# Tuning a nanobody against a Campylobacter plasmid stabilization protein

This site on a Campylobacter plasmid stabilization protein poses a problem of mixed chemistry. Its strands carry hydrophobic side chains, an adjoining helix presents both positive and negative charge, and its loops are rich in polar and acidic residues. A binder has to cover the oily surface while accommodating the charges around it.

Target sequence: MKIIQSPRFVKEINTILSFIAQDSKTRARTFKDELLMQSKDLANMPFRFRKSITSDNDNVRDFIFKGYVIPFLIQDDTITVLGIYKENEWKS

Starting nanobody (VHH): EVQLVESGGGVVQPGGSLRLSCAASGSPYEVLLAAWYRQAPGKQRELVALIFEDGITRSADSVKGRFTISRVNAKDTVYLQMNSLRPEDTALYYCYMTFERRRRFKDYWGQGTLVTVSS

A model of the two together, with the target as the first chain:
């Protein structure tokens, strides 16, 4: 399984990392390292993750990490990480 | 309901070029990513190239430098320029798109357009 990070995910994670880094650069690095390490497990049995209840696409699943939702697309041998956002969205 | 319509397939000699088109109809939503996949008889479908909403692309190693995915200002049309075609590029080529609105994802596949590269 190949893992591809979308530009949207990169933009959103960088925003989150910048916010954490205002408190602690070490904590931001740890957050990133842990996220990357756990995201490699997405390639192992990716269909065990929860489907979005509003998706017509059974191939989009949510990975929950430290209160963030990380949707990812499973197509054949490829996983595309689509974004990262807070589980309880304050905007709508 | 979105329909993806592929065109541009055909028969071409080795070393030739083809341009595939994929037009989306019926969707008011943003295309999050678009891609071309291909499937040769008896083989698993494989990703050929993809393009994200910001124009960044990725291509399979087997077509890198020969195939270019692109999109025009009308966000509902995606192209695959195929140069230096080889017999092993012979396959049914499928357009794929993922649409997104408010964190809801919908994807669609075209019916495929056949590319045959033969000497």
């Amino acid at each position: 399984m190949k893992i591809i990070q979308s530009p949207r995910f990169v933009k959103e994670i960088n925003t989150i990392l910048s916010f954490i880094a205002q408190d602690s650069k070490t904590r931001a690095r740890t957050f990133k390292d842990e996220l990357l390490m756990q995201s490699k497990d997405l390639a192992n049995m990716p269909f065990r993750f929860r489907k979005s209840i509003t998706s017509d696409n059974d191939n989009v699943r949510d990975f929950i990490f430290k209160g963030y939702v990380i949707p990812f697309l499973i197509q054949d041998d490829t996983i595309t990480v689509l974004g990262i956002y807070k589980e309880n969205e304050w905007k709508s | 309901e979105v329909q993806l319509v592929e065109s541009g397939g055909g028969v071409v000699q080795p070393g030739g070029s083809l341009r595939l088109s994929c037009a989306a109809s019926g969707s008011p939503y943003e295309v999050l990513l678009a891609a071309w996949y291909r499937q040769a008889p008896g083989k698993q479908r494989e990703l050929v190239a993809l393009i994200f909403e910001d124009g960044i692309t990725r291509s399979a190693d087997s077509v890198k430098g020969r195939f270019t995915i692109s999109r025009v200002n009308a966000k509902d049309t995606v192209y695959l320029q195929m140069n230096s075609l080889r017999p092993e590029d012979t396959a049914l080529y499928y357009c794929y798109m993922t649409f997104e609105r408010r964190r809801r994802f919908k994807d669609y596949w075209g019916q495929g357009t056949l590319v045959t590269v033969s000497s």

All structures and binding effects described here were computed by a model, not measured. Residues are numbered sequentially along each chain, rather than by an antibody scheme. Each trial made one substitution in the reference, the best design up to that point, and a substitution was carried forward only if it improved on that design.

## Trial 1: R to T at position 103

Changing R to T at position 103, in CDR3, lowered predicted affinity. The arginine had formed a salt bridge with target E12 and packed against target Y85, despite lying near the like charges of target R8 and K91. The variant could not be placed reliably, but short, neutral threonine probably could not replace that charge pair.

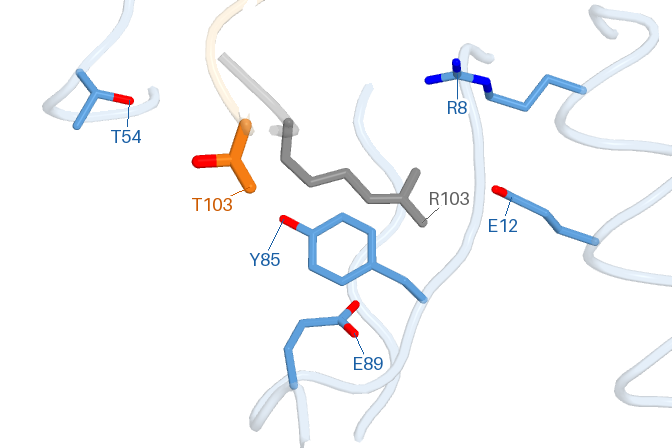
R to T at position 103, laid onto the reference pose, with the old side chain gray, the new one orange and target R8, E12 and Y85 blue. Each close-up shows one of several predicted models, with close polar atoms joined by dashes; a bond that most other predictions lack is treated as absent in the text.

## Trial 2: L to F at position 33

Predicted affinity held steady when L became F at position 33 in CDR1. Leucine had only grazed target L73, T80 and L82, whereas the larger ring packed against L73 and T80. The closer fit brought no evident benefit, and leucine stayed.

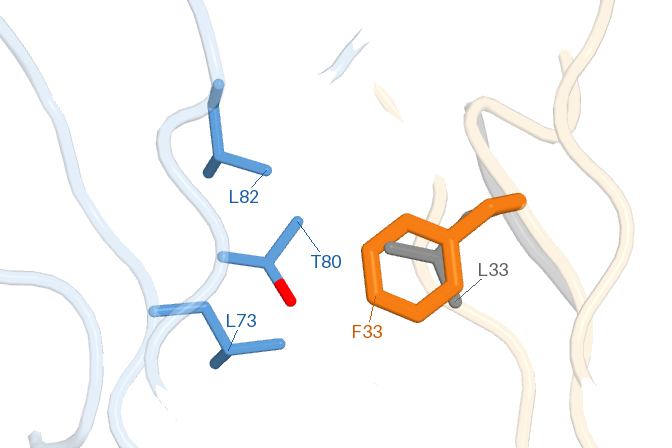
L to F at position 33, with target L73, T80 and L82.

## Trial 3: F to Y at position 52

The substitution of F to Y at position 52, in CDR2, was predicted to destabilize the complex. Phenylalanine had rested against target I4, S6, P7 and T80, and the tyrosine variant had no dependable binding geometry. The only addition was a hydroxyl, which suggested that this patch lacked either room or a partner for a polar tip.

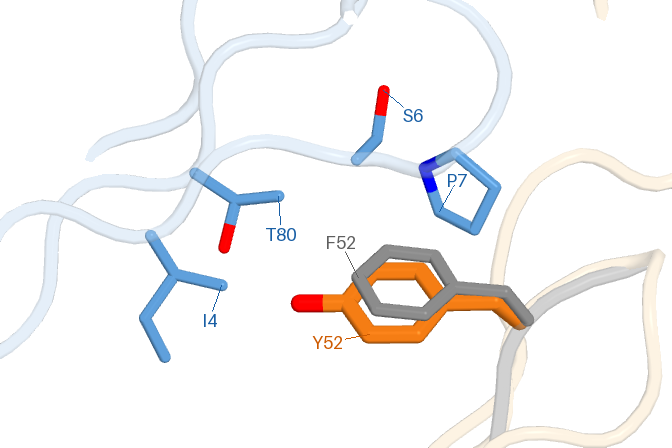
F to Y at position 52, with target I4, S6, P7 and T80.

## Trial 4: D to R at position 107

Going from D to R at position 107 in CDR3 left predicted affinity about the same. Aspartate had hydrogen-bonded to target N57. Arginine bonded to and packed against both N57 and N59, while binder L32 settled against target R8. These neutral amides apparently accepted either charge, and the extra contacts gave no reason to replace the reference.

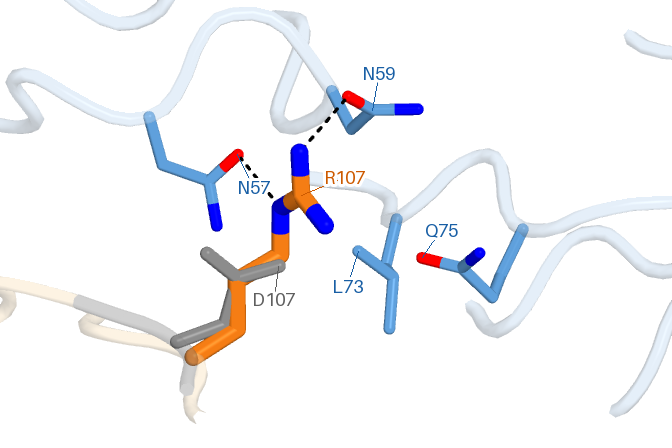
D to R at position 107, with target N57, N59, L73 and Q75.

## Trial 5: R to A at position 103

With R to A at position 103, predicted affinity fell. The model was unsure where this variant sat, so its contacts could not be read. A methyl group offers neither arginine's charge for target E12 nor its length for packing on target Y85, a likely reason why alanine fared as threonine had.

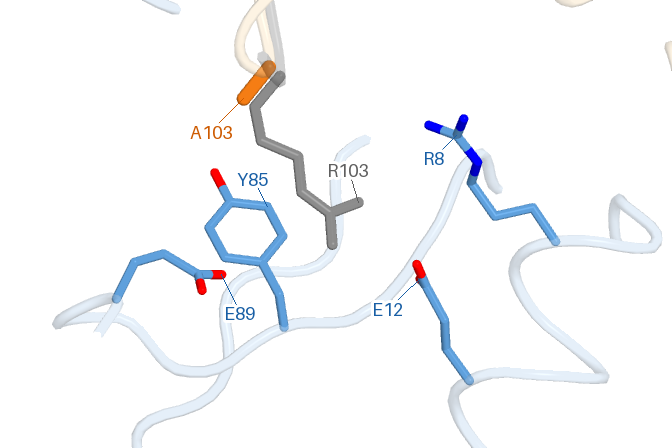
R to A at position 103, laid onto the reference pose, with target R8, E12 and Y85.

## Trial 6: Y to L at position 96

The variant with Y to L at position 96, in CDR3, was level with the reference by the score. Tyrosine had packed against target L73 and Q75, but leucine merely brushed Q75. The framework may have compensated, since binder Y37 gained a hydrogen bond to target T78 and binder W109 packed on Q75. Tyrosine was retained.

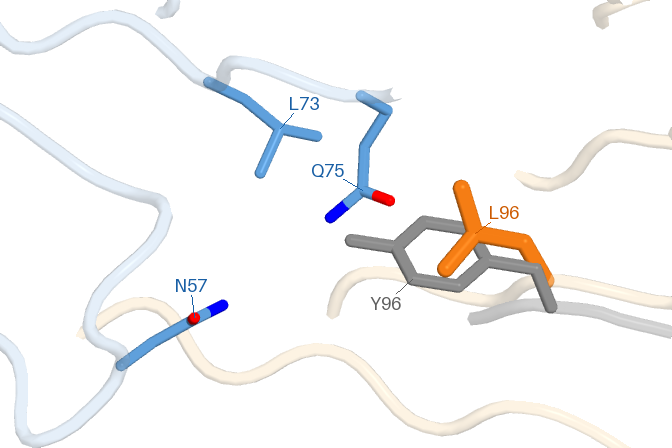
Y to L at position 96, with target N57, L73 and Q75.

## Trial 7: E to Q at position 100

Predicted affinity decreased on changing E to Q at position 100 in CDR3. Glutamate had made a salt bridge with R8 on the target's helix, and the variant yielded no trustworthy pose. Because glutamine keeps nearly the same shape, the missing negative charge was the most plausible cause.

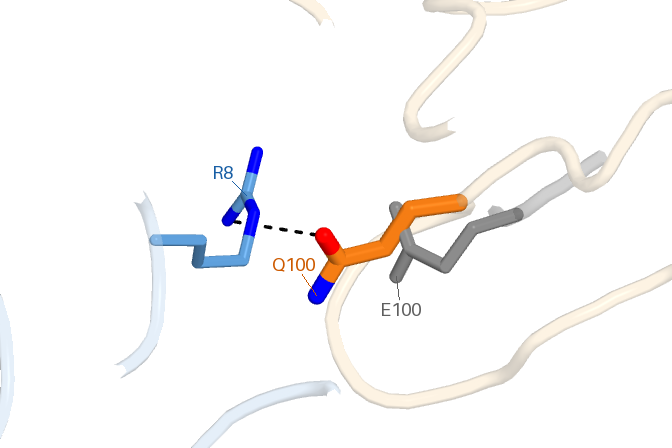
E to Q at position 100, with target R8.

## Trial 8: F to Y at position 105

Changing F to Y at position 105, in CDR3, raised predicted affinity, and this variant became the reference. Both rings packed against target V60, P71 and L82. A backbone hydrogen bond to target S55 was absent from the new model, and the hydroxyl found no clear partner, so the contacts did not explain the gain.

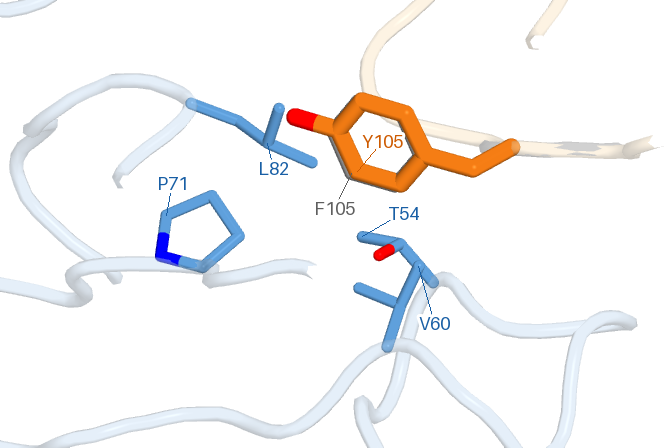
F to Y at position 105, with target T54, V60, P71 and L82.

## Trial 9: D to S at position 107

The substitution of D to S at position 107 was predicted to stabilize the complex and joined Y105 in the reference. Serine preserved the hydrogen bond to target N57, and binder Y37 now packed against target D76. Given that arginine had made no difference earlier, a small, uncharged hydrogen-bonding group may have suited this spot better than either charge.

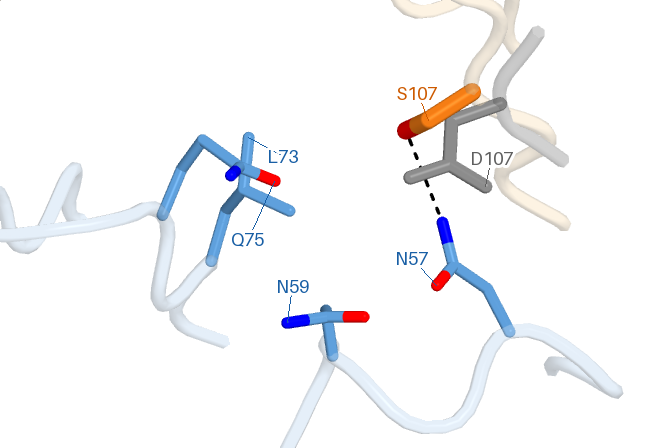
D to S at position 107, with target N57, N59, L73 and Q75.

## Trial 10: L to D at position 32

Predicted affinity fell sharply with L to D at position 32 in CDR1. Leucine had made only light contact with target R8 and L82, while aspartate formed a salt bridge with R8. That arginine already had acidic partners in the starting design, binder E53 and E100. Another may not have repaid the cost of stripping water from a carboxylate near hydrophobic L82.

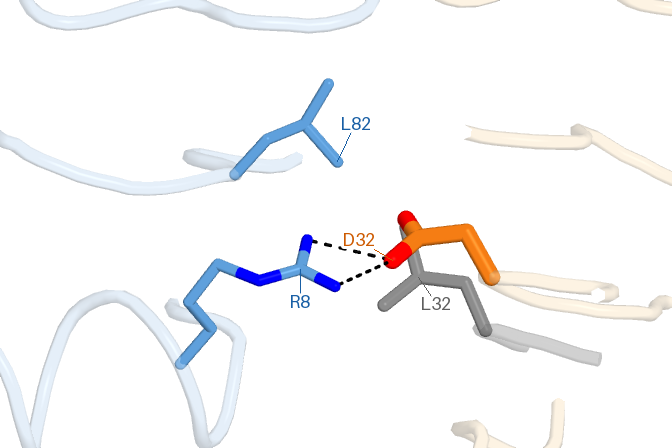
L to D at position 32, with target R8 and L82.

## Trial 11: I to A at position 56

Trimming I to A at position 56 in CDR2 left predicted affinity essentially unchanged. Isoleucine had packed against target P7, which alanine scarcely reached. That contact seemed dispensable, perhaps because binder F52 and D54 also lay against the proline. With nothing gained, isoleucine remained.

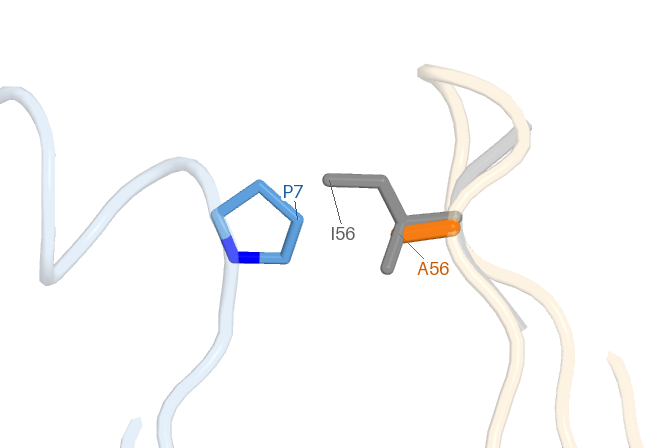
I to A at position 56, with target P7.

## Trial 12: F to N at position 52

The variant with F to N at position 52 was far inferior by the score. Phenylalanine had covered target I4, S6, P7 and T80, and without it the model found no convincing arrangement of the complex. Asparagine is smaller and tyrosine larger, yet both add polarity, so the patch appeared to prefer a wholly nonpolar ring.

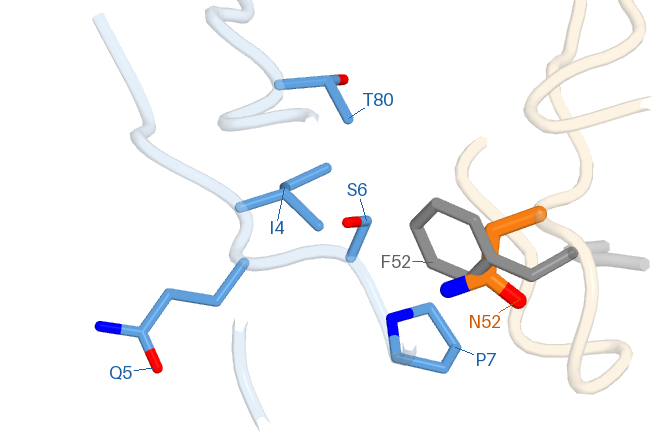
F to N at position 52, with target I4, S6, P7 and T80.

## Trial 13: R to G at position 104

Changing R to G at position 104, in CDR3, was predicted to destabilize the complex strongly. Arginine had packed on target T54, and glycine instead formed a hydrogen bond with it, backbone to backbone. Next door, binder R103 moved away from target R8 but also lost its salt bridge with E12 and its packing on Y85. Glycine's flexibility may have let the loop shift at its neighbor's expense.

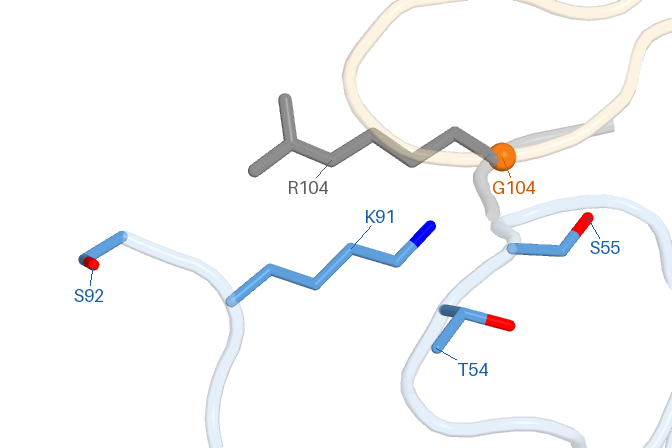
R to G at position 104, with target T54, S55, K91 and S92.

## Trial 14: R to N at position 104

Predicted affinity rose substantially with R to N at position 104, and the substitution was carried forward. Where arginine had leaned on target T54, asparagine packed against target S55 and hydrogen-bonded to it. Binder R103 held its salt bridge with target E12. A compact amide probably matched this polar target loop while restraining the binder's backbone more than glycine had.

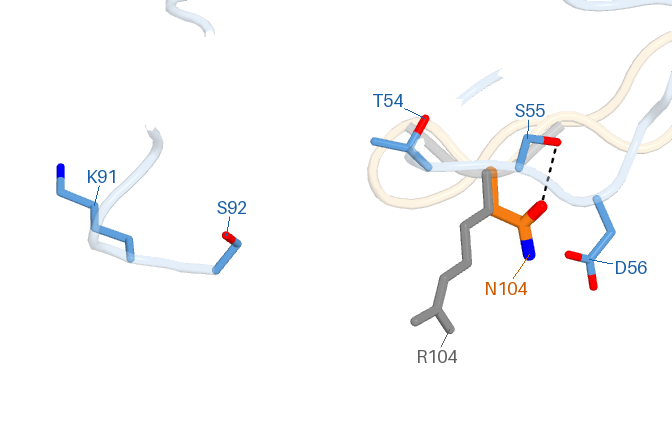
R to N at position 104, with target T54, S55 and D56.

## Trial 15: R to Y at position 103

The substitution of R to Y at position 103 caused a large decrease in predicted affinity. Like arginine in the current reference, tyrosine packed on target T54 and Y85 and made a backbone hydrogen bond to T54. The salt bridge with target E12, however, became an ordinary hydrogen bond. Reaching the glutamate without a positive charge was apparently not enough.

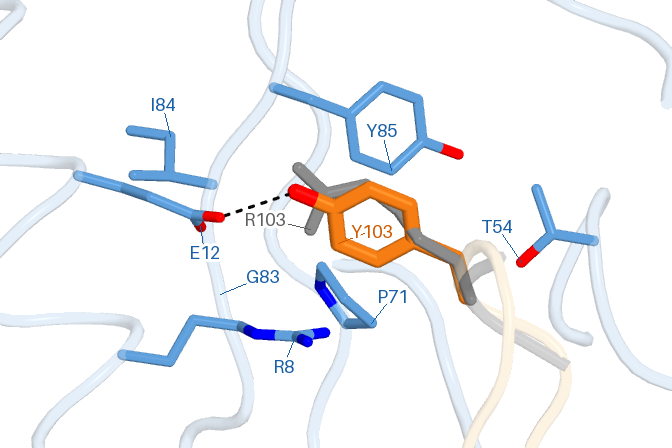
R to Y at position 103, with target R8, E12, T54 and Y85.

## Trial 16: A to M at position 34

With A to M at position 34 in CDR1, predicted affinity hardly moved, and alanine was kept. Neither side chain touched the target consistently. Binder E53 lost its salt bridge with target R8 at no evident cost, hinting that this pairing mattered less than the one made by binder E100.

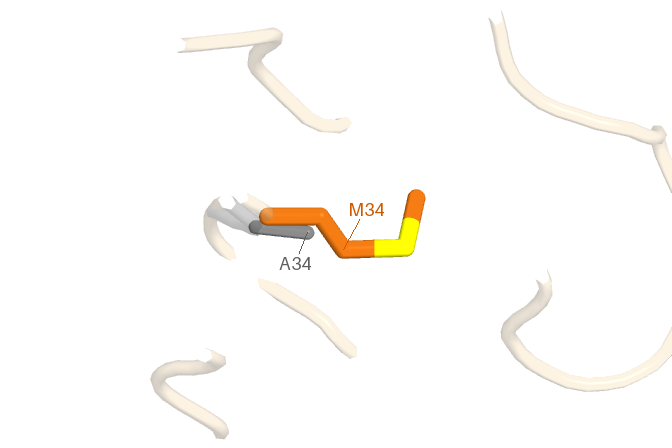
A to M at position 34, with no target residue close enough to be drawn.

## Trial 17: R to I at position 103

Predicted affinity fell steeply when R became I at position 103. Isoleucine kept the packing on target T54 and Y85, added target W90, and made backbone hydrogen bonds to target T54 and S55. Binder Y105 also regained contact with target P71. However, the salt bridge with target E12 disappeared, as did the hydrogen bond from binder N104 to S55. Every replacement tried here had removed the positive charge, the likeliest common cause of their losses.

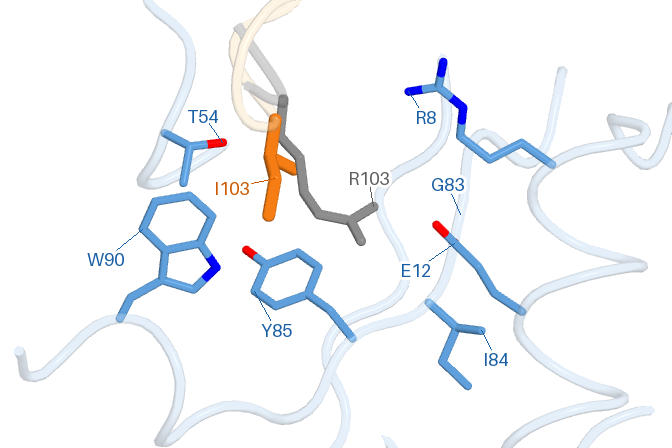
R to I at position 103, with target E12, T54, Y85 and W90.

## Trial 18: N to E at position 104

Changing N to E at position 104 decreased predicted affinity, so asparagine stayed. Glutamate still packed against target S55, but it lost the hydrogen bond and brought a negative charge close to target D56. These changes probably outweighed the contacts gained elsewhere, by binder Y37 and L47 with target T78 and by binder Y105 with target P71.

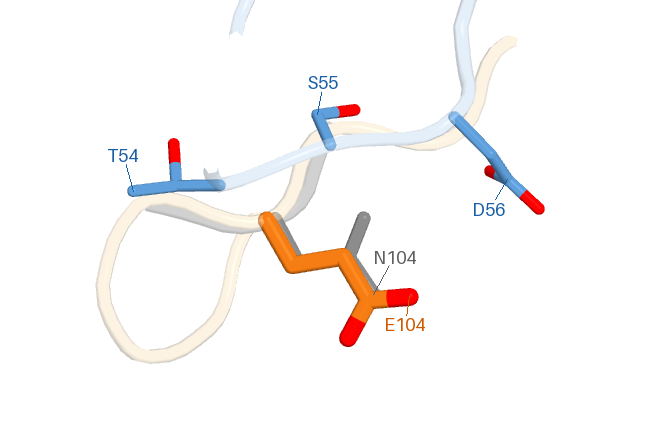
N to E at position 104, with target T54, S55 and D56.

## The final design

The best design overall was the one from trial 14. It combined three CDR3 substitutions: R to N at position 104, F to Y at position 105 and D to S at position 107. Its predicted affinity was far above that of the starting nanobody, and its interface was modelled with confidence.

Final nanobody: EVQLVESGGGVVQPGGSLRLSCAASGSPYEVLLAAWYRQAPGKQRELVALIFEDGITRSADSVKGRFTISRVNAKDTVYLQMNSLRPEDTALYYCYMTFERRRNYKSYWGQGTLVTVSS

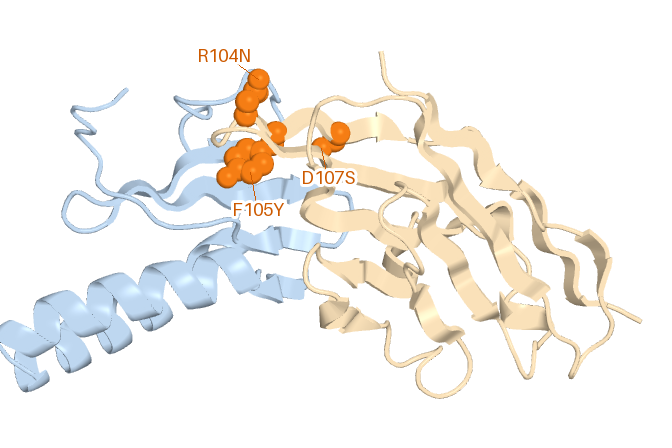
The whole final complex, with the target pale blue, the binder pale orange and the side chains that differ from the start as orange spheres.

## What this target wants from a binder

At the target's helix, the predictions favored complementary charges: binder R103 for target E12 and binder E100 for target R8. Beside them, they favored nonpolar phenylalanine at binder position 52, covering target I4, S6, P7 and T80.

Along the target's polar loop, they favored uncharged hydrogen-bonding side chains, with binder N104 meeting target S55 and binder S107 meeting target N57. Between these, binder Y105 laid its ring on target V60 and L82 and bonded to the loop through its backbone. Framework contacts, including the salt bridge from binder R45 to target D76, completed the modelled interface but were never tested by substitution.

The predictions argued against neutralizing binder positions 100 or 103, adding polarity at 52, placing aspartate at 32, or using glycine or glutamate at 104. Positions 33, 34, 56 and 96 each tolerated the one substitution tried. Added contacts alone were a poor guide to predicted affinity, which tended to be highest when the two key salt bridges and the nonpolar patch were preserved and small, neutral polar groups faced the target's loop.